The target was a Nif11 domain-containing protein from Pseudoalteromonas.

Target sequence: MGLNSNGLKQFSENLKKLQNKQSVPLDDLMTDKFIADNTHHKTFEKLLNASGYSVETESDFEVIPDDKWDIHIANCTNFSSWQEMQQAAANEYVSKQLLG

Starting antibody Fv, numbered sequentially along each chain: VH: EVQLVESGGDLVKPGGSLKLSCAASGFTFSNFWMSWVRQTPDKRLEWVATIDKFGSDTYYPDSVKGRFTISRDNAKNTLYLQMSSLKSEDSAMYYCARVDAASNGRLAYWGQGTLVTVSA VL: DIVMTQSPSSLTVTAGEKVTMSCTSSQSLVDEDDGDITLTWYQQKPGQPPKVLIYWADYRESGVPDRFTGSGSGTDFTLTISSVQAEDLAVYYCQNYLNNVLTFGGGTKLELK

All structures and effects described here came from computation, and none was measured at the bench.

The first mutant was light-chain Trp56Thr, in CDR-L2. The tryptophan lay against His40, His41 and Lys42 of the target and hydrogen-bonded to the backbone of its Ala36. The result was a predicted loss. Threonine kept only a faint contact with Lys42, probably because so short a side chain could neither cover the loop nor reach the backbone as the indole had.

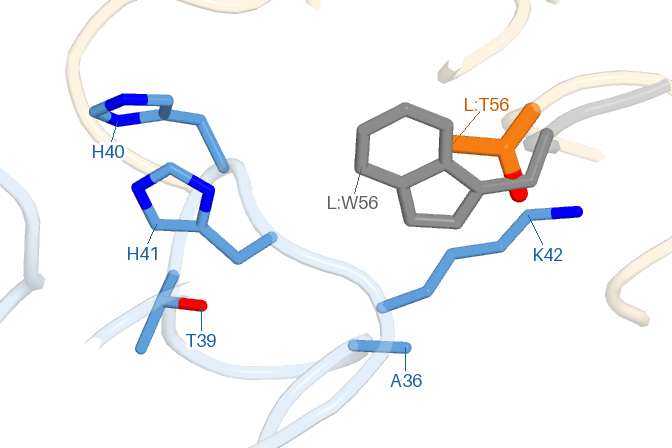
Light-chain Trp56Thr beside target Ala36 and His40 to Lys42, with the old side chain in gray, the new one in orange and target residues in blue. Here and below, any dashes link polar atoms that lie close in one sampled model; only those that persist from model to model count as bonds in the text.

Heavy-chain Asp100Tyr changed a CDR-H3 residue that only grazed the target's Asn78. The predicted loss was large, and the mutant could not be placed on the target with confidence. So little contact did not explain so big an effect, though a bulky ring may have disturbed the shape of CDR-H3.

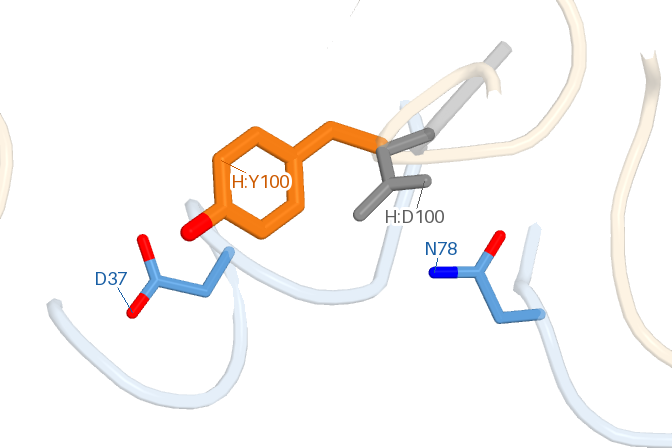
Heavy-chain Asp100Tyr, shown with target Asp37 and Asn78.

Next door, heavy-chain Ala101Asp replaced an alanine that rested on the target's Thr39 and hydrogen-bonded through its own backbone to Asn78. This too brought a large predicted loss, with no reliable model of the complex. A negative charge was perhaps poorly tolerated near the target's Asp37 and the surrounding backbone carbonyls.

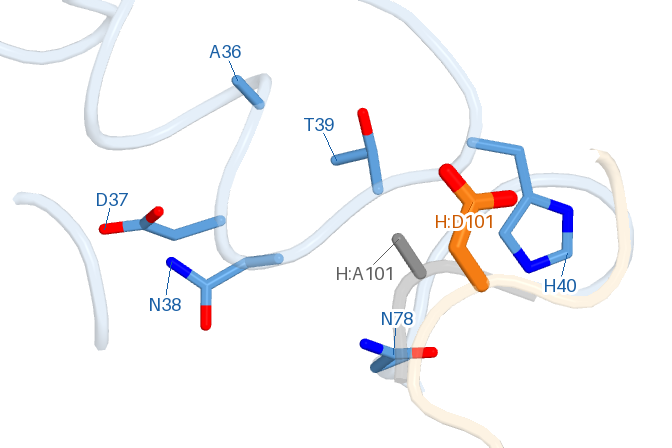
Heavy-chain Ala101Asp, with target Ala36 to His40 and Asn78.

In CDR-H2, heavy-chain Phe54Ile exchanged a ring that brushed the target's Asn75 for a branched aliphatic group. The prediction was essentially unchanged, and the parent sequence was kept. Isoleucine made no consistent contact, and elsewhere light-chain Tyr55 lost its hydrogen bond to the target's Lys33. Neither that bond nor the ring seemed to contribute much.

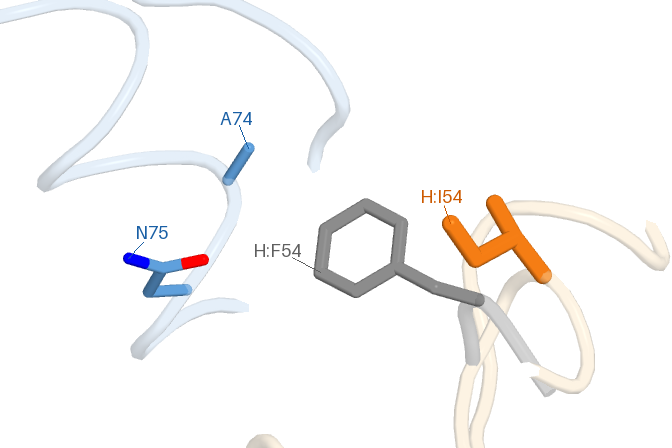
Heavy-chain Phe54Ile near target Ala74 and Asn75.

Light-chain Tyr55Trp altered a framework residue that hydrogen-bonded to Lys33 and Asp37 on a target helix and leaned on Ala36. A predicted loss followed. Tryptophan only skimmed Ala36 and Asp37. Light-chain Trp56 also lost its bond to the Ala36 backbone, and light-chain Tyr59 its contact with Lys42, although heavy-chain Asn104 picked up His40. The larger ring lacked the hydroxyl and apparently unsettled its neighbors as well.

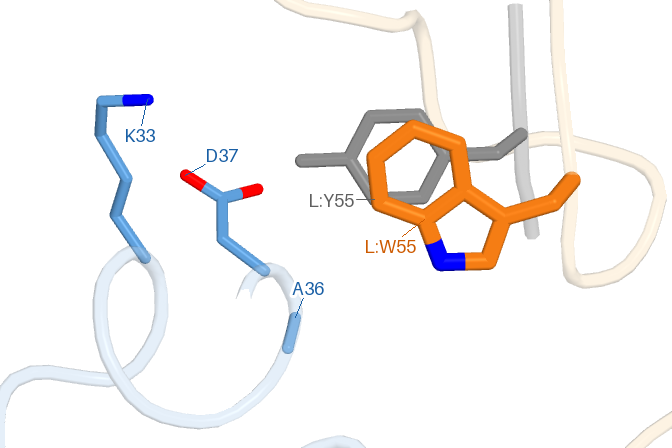
Light-chain Tyr55Trp, with target Lys33, Ala36 and Asp37.

Light-chain Asp36Gln removed a charge from CDR-L1, where the aspartate touched the target's Lys42 and formed a salt bridge with Lys46. It came out as a predicted loss. Yet glutamine hydrogen-bonded to the backbone of His40 and Lys42 and lay against His41 and both lysines. Heavy-chain Ser103 also settled against His40, while light-chain Tyr55 let go of Lys33. The added contacts evidently did not make up for a negative charge beside two lysines.

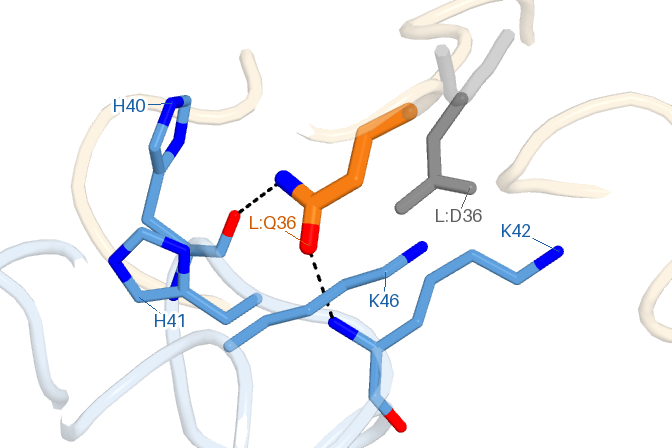
Light-chain Asp36Gln, with target His40, His41, Lys42 and Lys46.

Heavy-chain Ala101Lys put a positive charge where alanine met the target's Thr39 and Asn78. The calculation returned a large predicted loss and no dependable binding arrangement. Both signs of charge had now fared badly here, suggesting that the site could not easily bury a charged group. Lysine's length may have added to the difficulty.

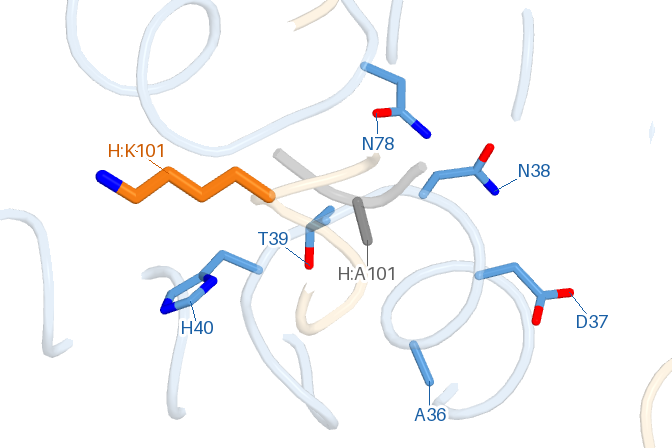
Heavy-chain Ala101Lys laid onto the pose of the parent sequence, with target Ala36 to His40 and Asn78.

In CDR-H1, the mutation was heavy-chain Asn31Thr. The asparagine hydrogen-bonded to the target's Glu84 and the backbone of Asn78, and nestled against Asn78 and Phe79. The predicted loss was severe, leaving the antibody's position uncertain. Threonine, although polar, probably lacked the reach and the amide geometry to serve both bonding partners.

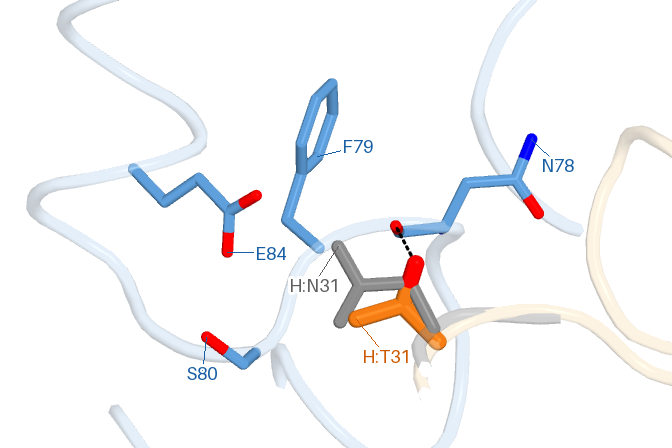
Heavy-chain Asn31Thr, with target Asn78, Phe79, Ser80 and Glu84.

Heavy-chain Phe32Val shortened the adjacent residue, whose ring lay against the target's Asn78. A large predicted loss resulted, again without a trustworthy complex. Valine may have left Asn78 uncovered, or removed support that the ring gave to the antibody's own loops.

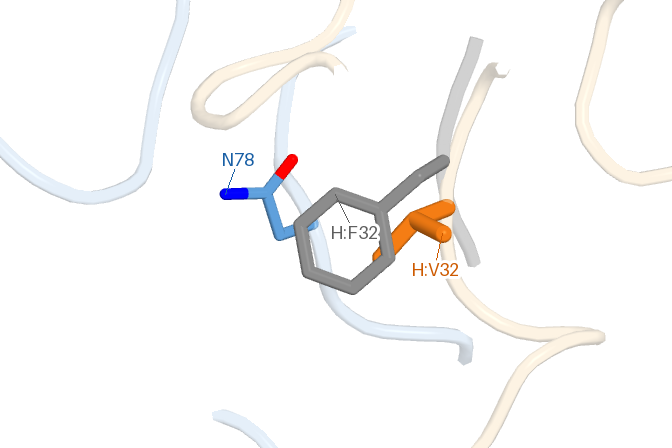
Heavy-chain Phe32Val beside target Asn78.

Heavy-chain Ala101Gln offered a neutral amide in place of the alanine by the target's Thr39 and Asn78. This mutant showed a large predicted loss and did not dock convincingly. Charge therefore could not be the only constraint at this position, and glutamine was plausibly too long for the space.

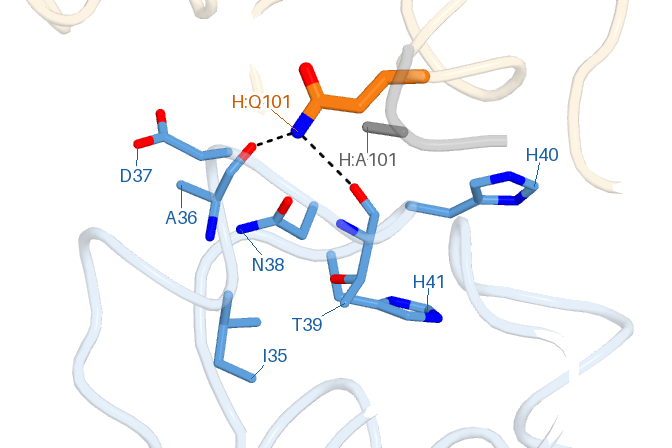
Heavy-chain Ala101Gln, with target Ile35 to His41.

Heavy-chain Asp100Ser placed a small, uncharged residue where aspartate had made its marginal contact with the target's Asn78. The outcome was a predicted loss, though milder than with tyrosine. The serine backbone bonded to Asn78, heavy-chain Ala101 reached Asn38, and heavy-chain Arg106 shifted its hydrogen bond from the backbone of Asp37 to that of Ala36. Light-chain Trp56 lost both its Ala36 bond and its His40 contact. These scattered changes suggested that the aspartate helped hold CDR-H3 and its neighbors in position.

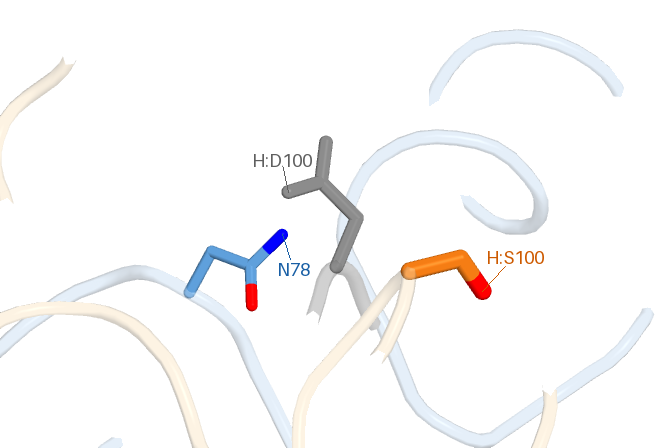
Heavy-chain Asp100Ser beside target Asn78.

Back in CDR-L2, light-chain Tyr59Leu replaced a ring that touched the target's Ala36 and Lys42. This gave a predicted gain, and the mutant became the parent sequence. Leucine retained only the Lys42 contact, but neighboring light-chain Asp58 now formed a salt bridge with that lysine. The smaller side chain probably still covered the lysine's carbon chain while letting its charged tip reach the aspartate.

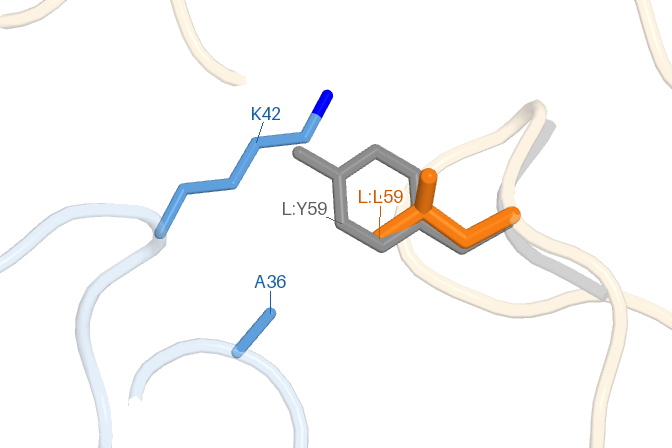
Light-chain Tyr59Leu, with target Ala36 and Lys42.

On that background, light-chain Trp56Gln replaced the indole that spanned the target's His40 to Lys42 and bonded to the Ala36 backbone. The predicted loss was large, and no well-defined complex emerged. Glutamine could in principle donate a hydrogen bond, so this result, together with the threonine mutant, pointed to the importance of the broad, rigid ring.

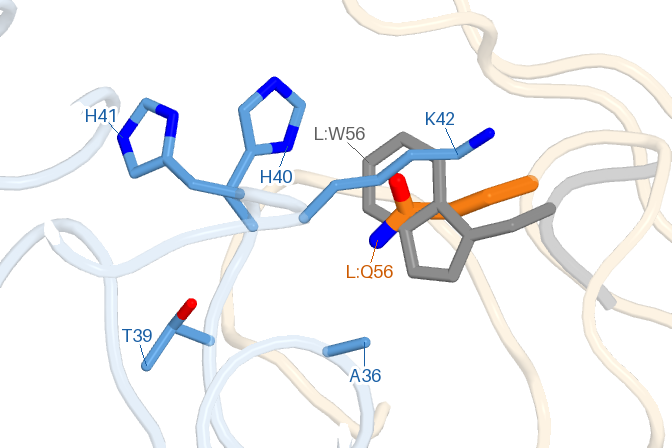
Light-chain Trp56Gln, with target Ala36 and Thr39 to Lys42.

Then came heavy-chain Ala101Asn. In the current parent sequence, the alanine touched the target's Thr39 and used its backbone to bond with Asn78 and the backbone of His40. The mutation produced a predicted gain and was carried forward alongside light-chain Leu59.

Asparagine hydrogen-bonded to the target backbone at Ala36 and Thr39, replacing the alanine's contacts. Heavy-chain Lys53 drew against Ala74, while heavy-chain Ala102 lost a backbone bond to His40. The short amide seemed well matched to the site: it could donate hydrogen bonds, which aspartate normally cannot, and it was one carbon shorter than glutamine. Those two mutants had, however, been made before light-chain Tyr59Leu.

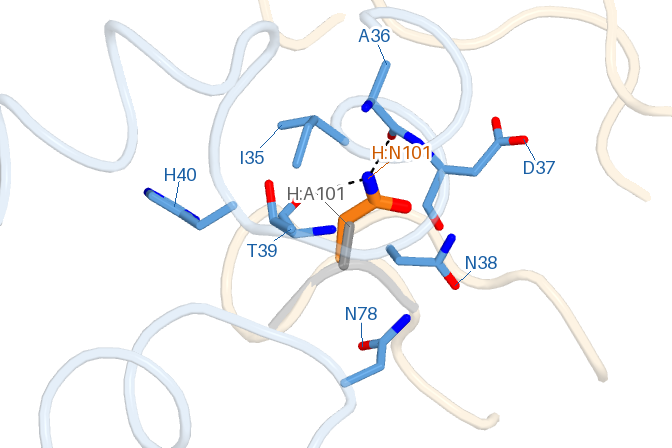
Heavy-chain Ala101Asn, with target Ile35 to His40 and Asn78.

Heavy-chain Asn101Tyr swapped that amide, bonded to the target's Ala36 and Thr39 backbone, for an aromatic ring. Against the new parent sequence, it was a large predicted loss. Tyrosine lay against Thr39 and His40 but made neither hydrogen bond. Heavy-chain Asn31 lost contact with Phe79, and heavy-chain Lys53 lost both its Ala74 contact and its bond to the Phe79 backbone. The ring's bulk may have levered the heavy chain away from that second target loop.

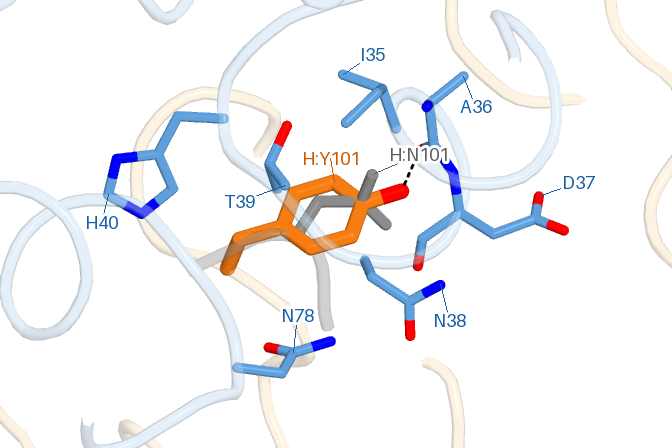
Heavy-chain Asn101Tyr, with target Ile35 to His40 and Asn78.

Heavy-chain Asn31Arg introduced a long, basic side chain where asparagine engaged the target's Asn78, Phe79 and Glu84. The prediction was a large loss, with the binding mode unresolved. Arginine might have paired with Glu84, but as with threonine, it probably could not reproduce the asparagine's close fit against the loop.

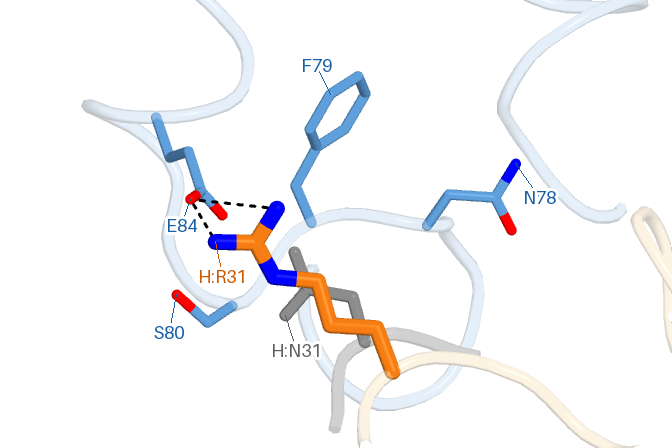
Heavy-chain Asn31Arg, with target Asn78, Phe79, Ser80 and Glu84.

Heavy-chain Asn101Leu put a nonpolar group of similar size in place of the amide that bonded to the target's Ala36 and Thr39. It led to a large predicted loss. Leucine engaged the target only through a bond from its backbone to His40. Heavy-chain Ala102 and Ser103 gained backbone-to-backbone bonds with His40 and Thr39, respectively, but heavy-chain Asn31 slipped off Phe79 and heavy-chain Lys53 off Ala74. Roughly the right size was apparently not enough without the amide's hydrogen bonds.

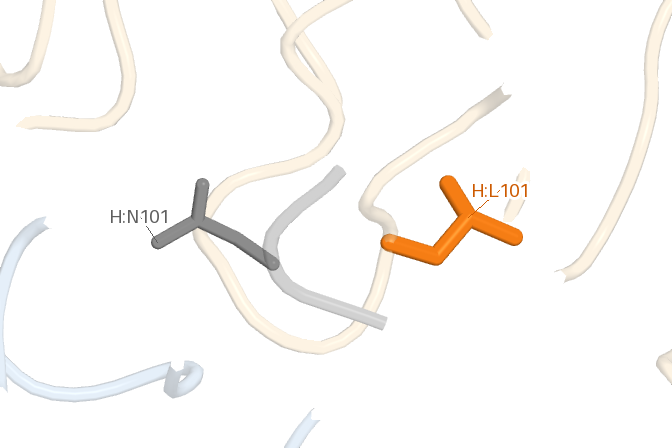
Heavy-chain Asn101Leu, with the parent sequence laid onto the new pose and no target residue near enough to be drawn.

The best design overall carried light-chain Tyr59Leu and heavy-chain Ala101Asn. It showed a large predicted gain over the starting antibody, with moderate confidence in the modelled interface.

Final sequence: VH: EVQLVESGGDLVKPGGSLKLSCAASGFTFSNFWMSWVRQTPDKRLEWVATIDKFGSDTYYPDSVKGRFTISRDNAKNTLYLQMSSLKSEDSAMYYCARVDNASNGRLAYWGQGTLVTVSA VL: DIVMTQSPSSLTVTAGEKVTMSCTSSQSLVDEDDGDITLTWYQQKPGQPPKVLIYWADLRESGVPDRFTGSGSGTDFTLTISSVQAEDLAVYYCQNYLNNVLTFGGGTKLELK

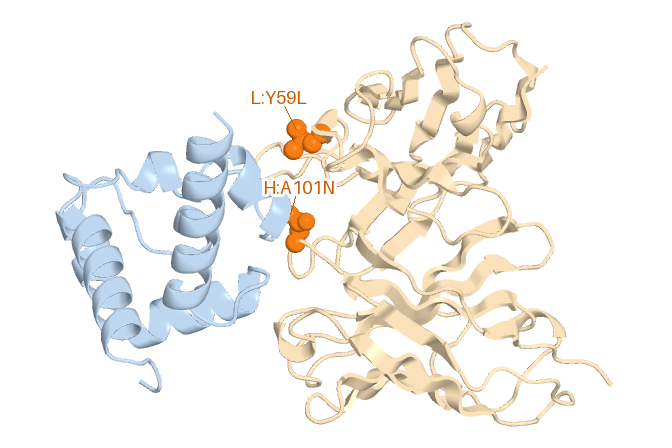
The whole final complex, with the target in pale blue, the antibody in pale orange and the side chains that differ from the start as orange spheres.

Taken together, the predictions favored a binder that gripped two stretches of the target, largely through their exposed backbone. Along target Ala36 to Lys42, they favored a short, neutral amide at heavy-chain 101, tryptophan at light-chain 56 to cover the histidines, and tyrosine at light-chain 55 to bond with Asp37. The target's Lys42 and Lys46 were best met by light-chain Asp58 and Asp36, with a compact leucine at light-chain 59 beside the first pair.

Along target Ala74 to Glu84, the predictions favored asparagine at heavy-chain 31 and an aromatic ring at heavy-chain 32, both against Asn78. Heavy-chain Lys53 bonded to three backbone positions there, although it was never varied. Heavy-chain 54 tolerated isoleucine, whereas heavy-chain Asp100 was worth keeping despite its slight contact.

The changes to avoid, by these predictions, were charged, long or bulky side chains at heavy-chain 101, a shorter or longer substitute for heavy-chain Asn31, removal of the ring at heavy-chain 32 or light-chain 56, a larger ring at light-chain 55, and giving up the salt bridge to the target's Lys46 in exchange for more neutral contacts.